# Designing a minibinder against a MarR family regulator

The target was a transcriptional regulator of the MarR family.

Target sequence: MAECILNCCLYFTANKLAREITKMAEEEFNKIGLSPNYAFLLMISCKSPGICSGDVAKELNLDSSTVTRYVDKLEGKGLVSRESCGKNSLIYPTKEGISTNLKIQEIWDSLYHKYSKVLGYDEGKKLTKIINNAAEKLKKA

Starting binder sequence: GPSPRELALRRAQRGARRARREHPEKMEPIARAESREELRIAVERLLDDFPPMALYQAVLQIQRERQ

Predicted starting complex, target first:
């Protein structure tokens, strides 16, 4: 119990790592005034113009009220437009949305390089694979 | 029948093919971009020349071809 409770526990160490990576990501995305989840929604709308909010919720693993807030914010920033189609709300990127999406890709590259310089590029890639594989295994259990 | 999303994507893809066929010289800076910043700048200069979704689909097509 007393021995390395926090540093030997997967729950606490995984959350510690997530907190540190999130800090770095937020610093990068502050450059465009969007959090990573808003950025993912914009990226999806560019790849799949006309995607409905329900499908966005599924892809991002978010509830519908959260997706509605995100779409509202992106529309207010002029990055997406919305079209009603029966019970669905269809989401399309604007010209400014496509420009911002390309900036987002630069930001993901910048983040990748920042943490890779700290962790080592090879070590970072191995760690990413290990974490993803563990998450998939735990999800299936 | 095809969903509105499927129809919108098909329209954008057709527009991308048309843009690339009819204006290959305008697409050259996208094909030659060596960084994400260069790619963004090249695309931003074309945003008023093409429908945005067709332009973005052209970018994706060009990127896949460079692999």
């Amino acid at each position: 119990m007393a021995e390395c409770i926090l540093n030997c526990c997967l729950y606490f160490t995984a959350n510690k790592l997530a907190r540190e990576i999130t800090k770095m990501a937020e610093e990068e995305f502050n450059k465009i005034g969007l959090s990573p989840n808003y950025a993912f929604l914009l990226m999806i709308s560019c790849k799949s113009p006309g995607i409905c909010s329900g499908d966005v919720a599924k892809e991002l693993n978010l509830d519908s009220s959260t997706v509605t807030r995100y779409v509202d914010k992106l529309e207010g920033k002029g990055l997406v437009s919305r079209e009603s189609c029966g019970k669905n709300s269809l989401i399309y990127p604007t010209k400014e949305g496509i420009s911002t999406n390309l900036k987002i890709q630069e930001i993901w590259d910048s983040l990748y390089h920042k943490y890779s310089k700290v962790l080592g590029y090879d070590e970072g890639k191995k760690l990413t694979k290990i974490i993803n594989n563990a998450a998939e295994k735990l999800k299936k259990a | 029948g095809p969903s509105p999303r499927e129809l919108a994507l098909r329209r954008a893809q057709r527009g991308a093919r048309r843009a690339r066929r009819e204006h290959p010289e305008k697409m050259e800076p996208i094909a030659r971009a060596e960084s994400r910043e260069e790619l963004r700048i090249a695309v931003e200069r074309l945003l008023d020349d093409f429908p945005p979704m067709a332009l973005y689909q052209a970018v994706l097509q060009i990127q896949r071809e460079r692999q």

Every structure and binding effect described here was predicted by computation, and none was measured.

## Helices 3 and 1 of the binder

The first design carried L47Y in binder helix 3 and was predicted to bind far worse than the reference, meaning the best design so far, here the starting sequence. L47 had rested against target K95 and I98, whereas the tyrosine variant could not be placed reliably on the target. Leucine suits the nonpolar surface of an isoleucine and a lysine's hydrocarbon stem, and a larger ring with a polar tip may have fitted poorly there.

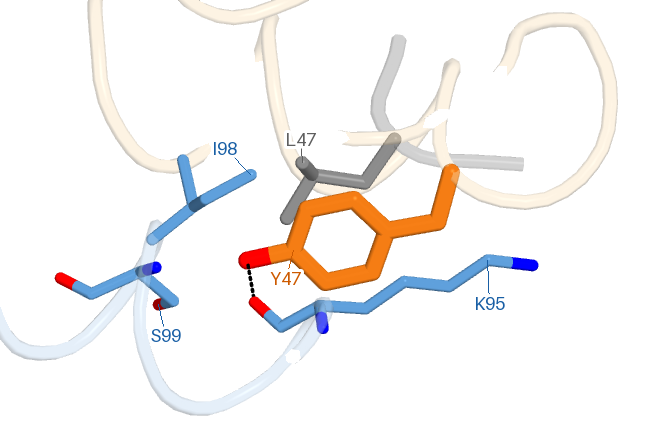
L47Y near target K95, I98 and S99, with the old side chain in gray, the new one in orange and target residues in blue. Throughout, dashed lines are the polar contacts of just the one model drawn; some don't hold up in repeat predictions, and the text doesn't count them.

With P4R, in helix 1, the modelled interaction got weaker. P4 had touched target L90; arginine kept that contact, reached target C85 and formed a salt bridge with target E83. These added contacts did not explain the decline, although proline's rigidity may have been useful near the start of the helix. The reference kept P4.

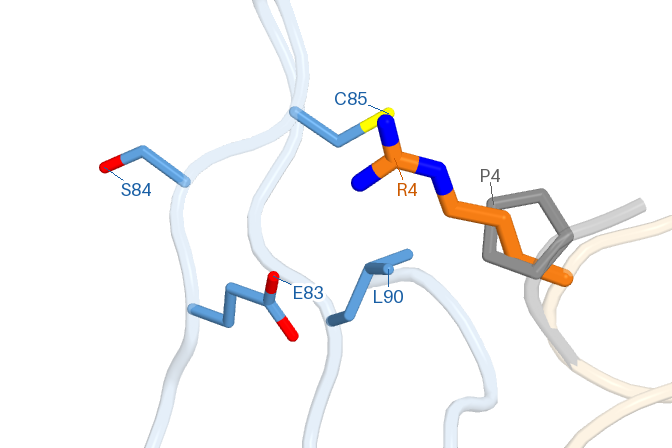
P4R beside target E83, S84, C85 and L90.

The helix 3 substitution E37R was far inferior by the score. E37 had only grazed target E106, and the variant had no dependable binding geometry. Charge alone would have favored arginine near a glutamate, so this contact did not account for the result.

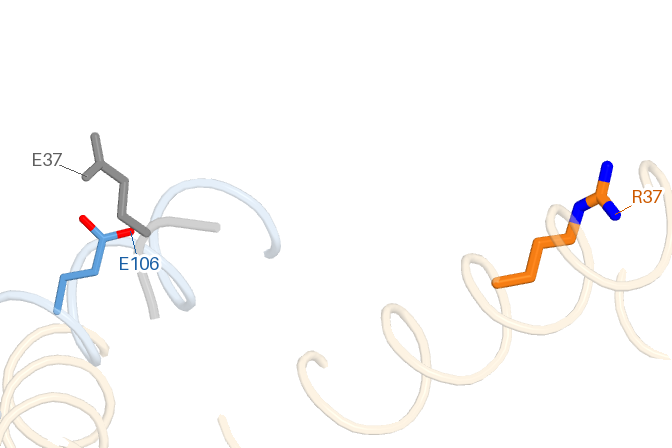
E37R near target E106, overlaid on the reference pose.

A design combining A8S and L9P in helix 1 was predicted to bind much worse. A8 had lightly brushed target P49 and Y92, and L9 target K47 and P49; the new complex was too uncertain to interpret. Proline within a helix removes a backbone hydrogen bond and may have distorted the binder, but its effect was not separated from that of serine.

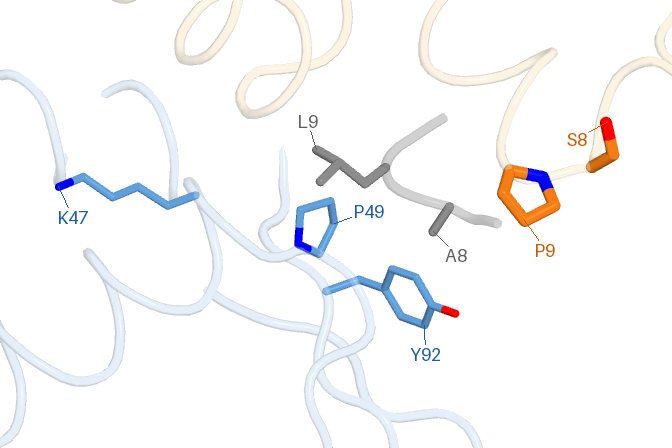
A8S and L9P overlaid on the reference pose, with target K47, P49 and Y92.

## Along the target helix from K95 to E106

Together, E37M and D48E in helix 3 made the modelled interaction far weaker. Binder E37 had made only marginal contact with target E106, while D48 had formed a salt bridge with target K95. No trustworthy arrangement emerged for the variant. Glutamate keeps the charge but adds a carbon, which could have disturbed the bridge, though methionine could also have been responsible.

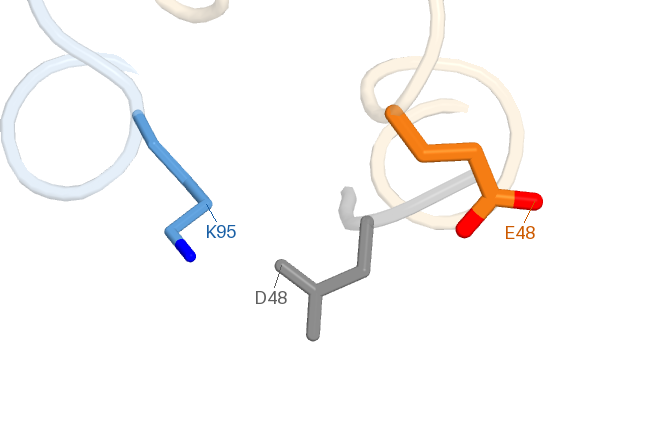
D48E with target K95, superimposed on the reference pose.

P52E, in helix 4, was far inferior by the score. Proline had lain against target K95. Although glutamate could in principle pair with that lysine, the prediction did not settle on a clear complex. The compact ring, or its restraint on the backbone, may have mattered more than an opposite charge.

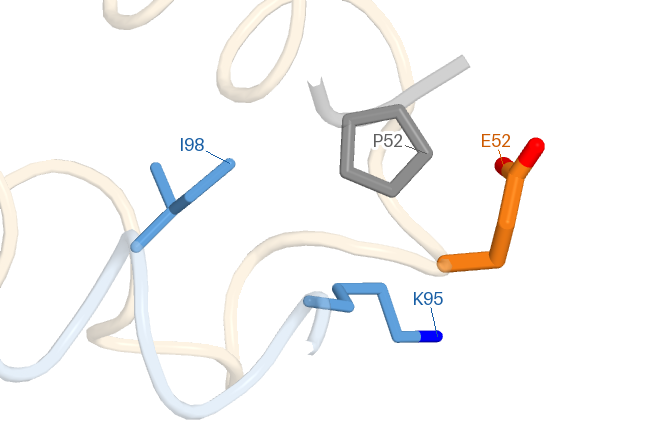
P52E superimposed on the reference pose near target K95 and I98.

The design with R40Q in helix 3 was predicted to bind far worse. R40 had packed against target L102, K103 and E106 and formed a salt bridge with E106; the contacts of Q40 could not be assigned. Arginine offers both a long stem for packing and a charged tip, and the shorter, neutral glutamine probably could not fill both roles.

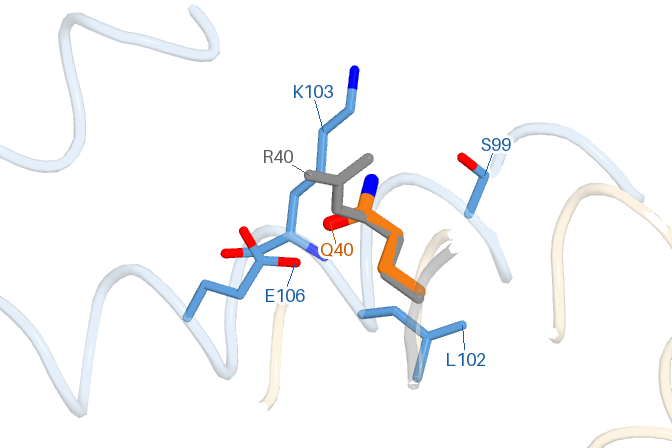
R40Q on the reference pose, among target S99, L102, K103 and E106.

When E44S and L47F were combined in helix 3, the modelled interaction got much weaker. E44 had touched and hydrogen-bonded to target S99, and L47 had sat against target K95 and I98. The variant's placement was uncertain. Serine may have been too short to reach, or phenylalanine too bulky, as suspected for tyrosine, but this design could not distinguish the two.

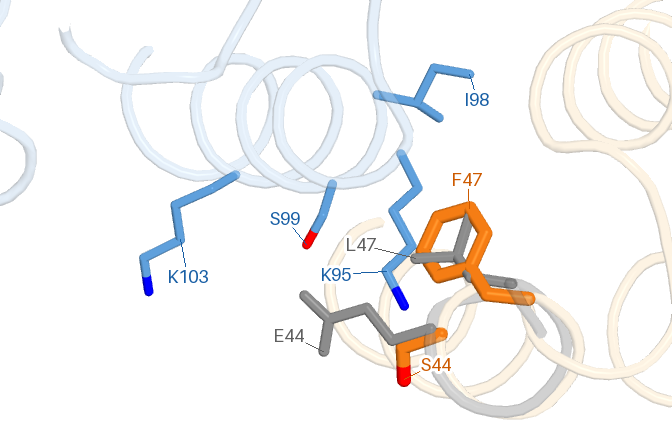
E44S and L47F with target K95, I98, S99 and K103.

Pairing A8L in helix 1 with R40K in helix 3 gave a design far inferior by the score. Without a reliable complex, it was unclear whether lysine could preserve the salt bridge from R40 to target E106. Lysine keeps the charge but lacks arginine's broad hydrogen-bonding group. Equally, leucine may have crowded target P49 and Y92, which A8 had only skimmed.

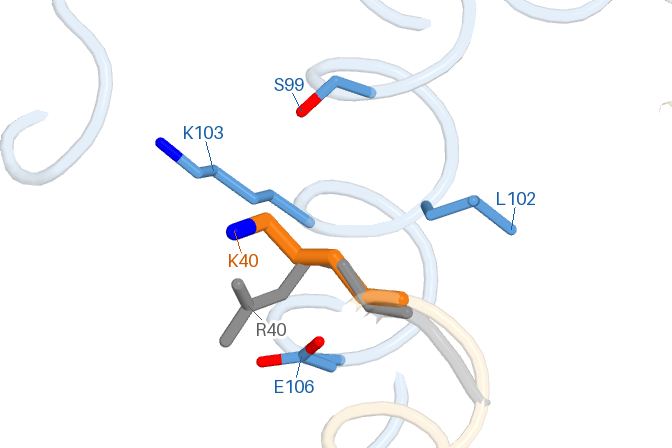
R40K on the reference pose, with target S99, L102, K103 and E106.

E37R in helix 3 with M53A in helix 4 was predicted to bind much worse. M53 had contacted target P49, Y92 and P93, and the variant had no convincing position on the target. Since E37R alone had already caused a large decline, this design said little about shortening M53.

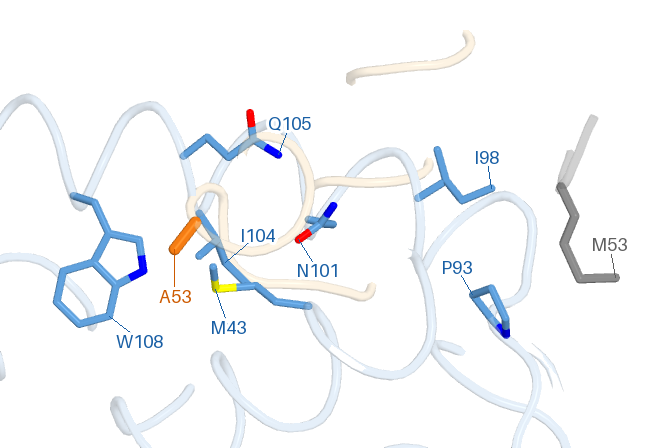
M53A overlaid on the reference pose, with target M43, P93, I98, N101, I104, Q105 and W108.

E37A left the modelled interaction about the same, and the reference was retained. Alanine, like glutamate, scarcely touched target E106. The acidic side chain therefore seemed dispensable, suggesting that the trouble with E37R came from introducing arginine.

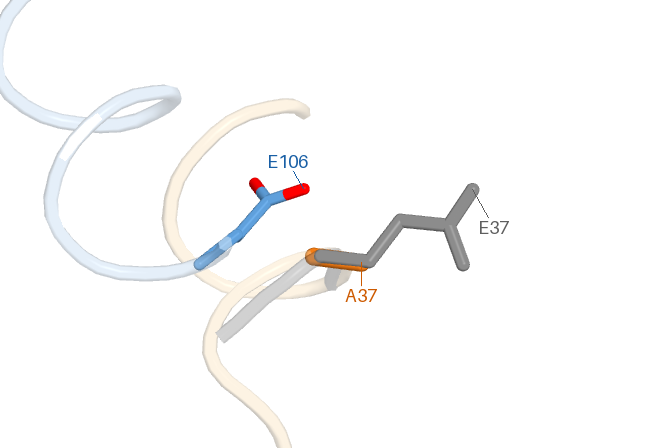
E37A next to target E106.

## Around the target loop from S48 to G50, and target Y92

R5N in helix 1 together with P52K in helix 4 was far inferior by the score. R5 had lain against target G50 and I51 and formed a salt bridge with target D55, while P52 had met target K95. The new contacts could not be determined. Asparagine cannot make that bridge, and lysine may have been repelled by K95, so either substitution could have contributed.

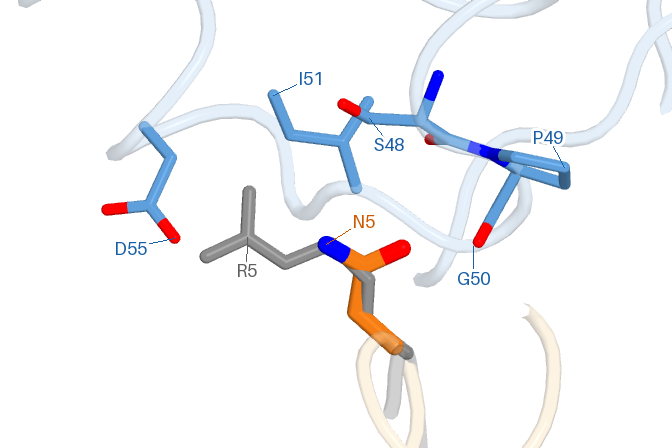
R5N beside target S48, P49, G50, I51 and D55.

The design with E6P in helix 1 and D49E in helix 3 was predicted to bind better and became the reference. Neither original residue had made a consistent target contact. Binder P6 now packed against target G50, while E49 still had no steady partner. Elsewhere, binder Q57 gained a hydrogen bond to the backbone of target K47 and binder L60 settled against K47, while binder R36 lost its salt bridge with target D109. Proline is often tolerated near the start of a helix and may have adjusted how the binder sat, but neither substitution was tested alone.

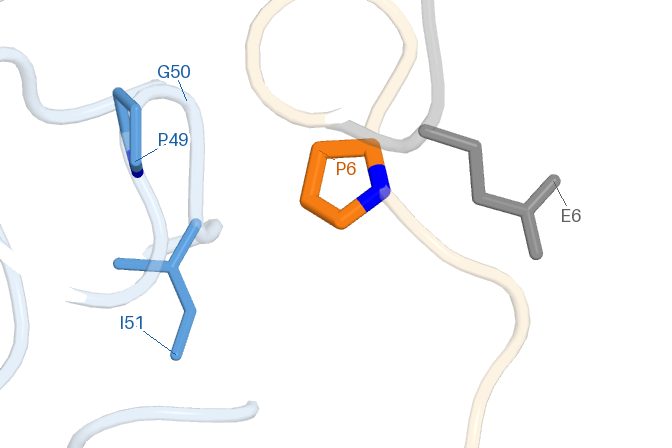
E6P with target P49, G50 and I51.

On this new reference, A8N in helix 1 made the modelled interaction weaker and was dropped. A8 by now rested against target Y92; asparagine kept that contact and added a hydrogen bond to it. The contacts alone did not explain the loss. One possibility is that the bond did not repay the cost of stripping water from the amide.

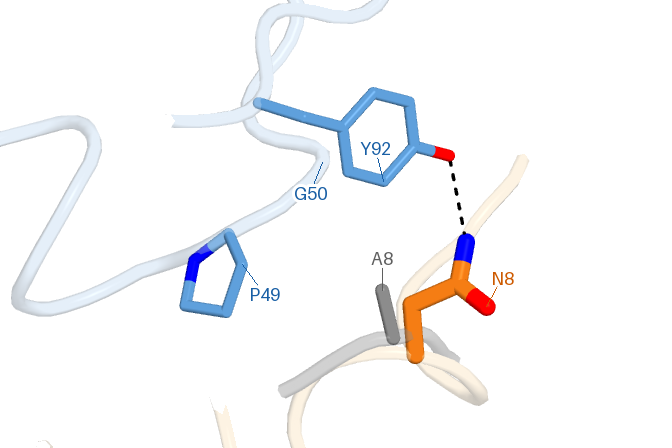
A8N near target P49, G50 and Y92.

## Helices 3 and 4 of the binder

L47Q, in helix 3, was predicted to bind far worse. Glutamine still touched target K95 and added a hydrogen bond to its backbone, but lost leucine's contact with target I98. Taken with the aromatic variants, this suggested that position 47 needed a nonpolar side chain of moderate size, and leucine stayed.

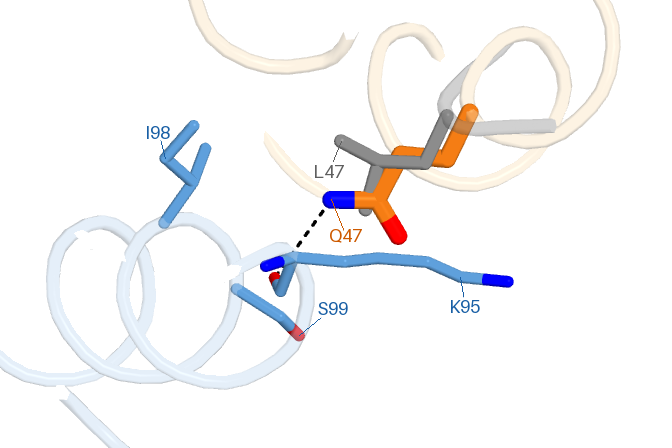
L47Q with target K95, I98 and S99.

M53S, in helix 4, was superior by the score and was carried forward into the reference. Methionine had reached target P49, Y92 and P93, whereas serine touched only P49. No new contact explained the gain. A small side chain may have relieved crowding, or avoided the cost of immobilizing a long, flexible one.

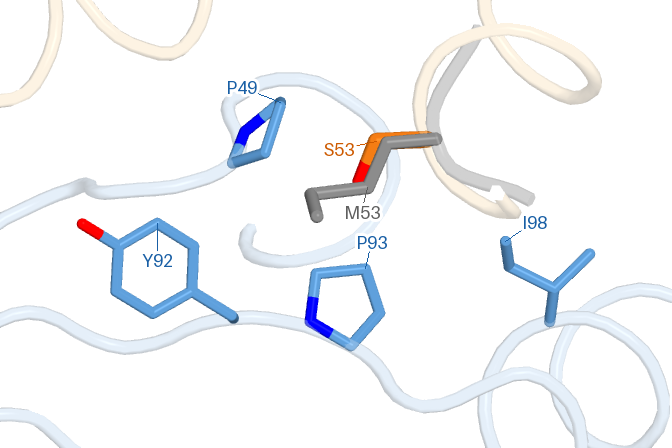
M53S among target P49, Y92, P93 and I98.

E37R was then tried on the updated reference, and the modelled interaction again got far weaker. E37 had still made only glancing contact with target E106, and the variant again could not be positioned with confidence. The penalty thus persisted in a changed background, with no explanation from the contacts.

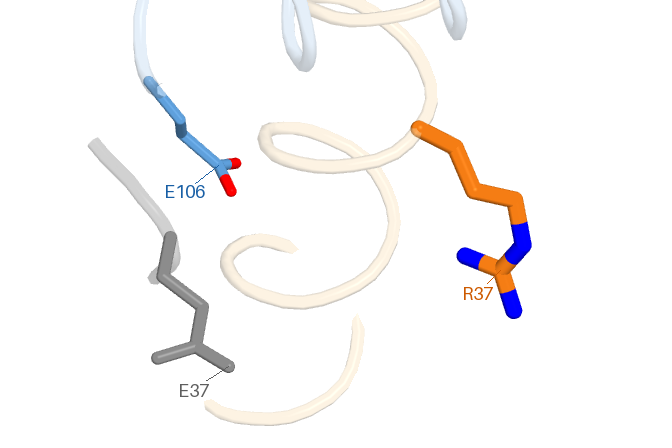
E37R and target E106, shown on the reference pose.

## Helix 1 against target S48 and P49

With L9E in helix 1, the design was predicted to bind about as well as the reference, which kept L9. Leucine had packed against target S48 and P49. Glutamate preserved both contacts and added a hydrogen bond to S48 and a backbone-to-backbone one with P49, while binder P6 gained contact with target I51. The cost of partly burying a charge may have offset these additions.

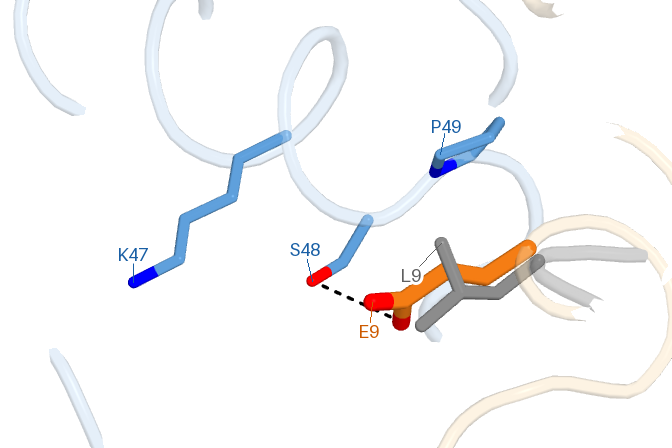
L9E beside target K47, S48 and P49.

## The whole interface

The best design overall carried E6P, D49E and M53S. It was predicted to bind far better than the starting binder and had a confidently modelled interface, in which the salt bridge from binder R36 to target D109 was present again.

Final binder sequence: GPSPRPLALRRAQRGARRARREHPEKMEPIARAESREELRIAVERLLDEFPPSALYQAVLQIQRERQ

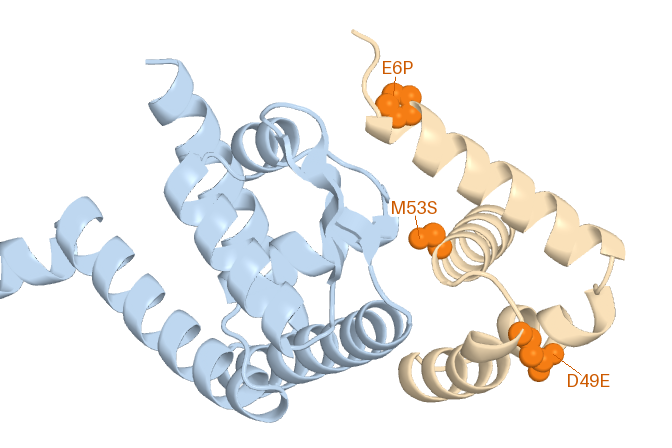
The final complex, with the target in pale blue, the binder in pale orange and side chains that differ from the start as orange spheres.

The predictions favored a binder whose helix 3 combined nonpolar packing with well-placed polar groups. Binder L39 and V43 covered target L102, and L47 met target K95 and I98. Around them, binder R36, R40 and D48 paired with target D109, E106 and K95, respectively, and binder E44 hydrogen-bonded to target S99. Single substitutions most clearly supported a medium aliphatic side chain at 47 and arginine at 40.

On helix 4, the predictions favored proline at 52 and a small serine at 53. Binder Y56 packed against target C46 and I98 and hydrogen-bonded to target N101 and Q105, while Q57 and L60 engaged target K47, although these binder positions were never varied. On helix 1, they favored proline at 4, alanine at 8 against target Y92, and proline at 6 when accompanied by D49E. Position 9 accepted leucine or glutamate.

The substitutions to avoid, by these predictions, were tyrosine or glutamine at 47, glutamine at 40, glutamate at 52, asparagine at 8, arginine at 4 or 37 and, less certainly, proline at 9. An extra hydrogen bond or salt bridge was not in itself a sign of better predicted binding; preserving the packing along the target helix appeared to matter more.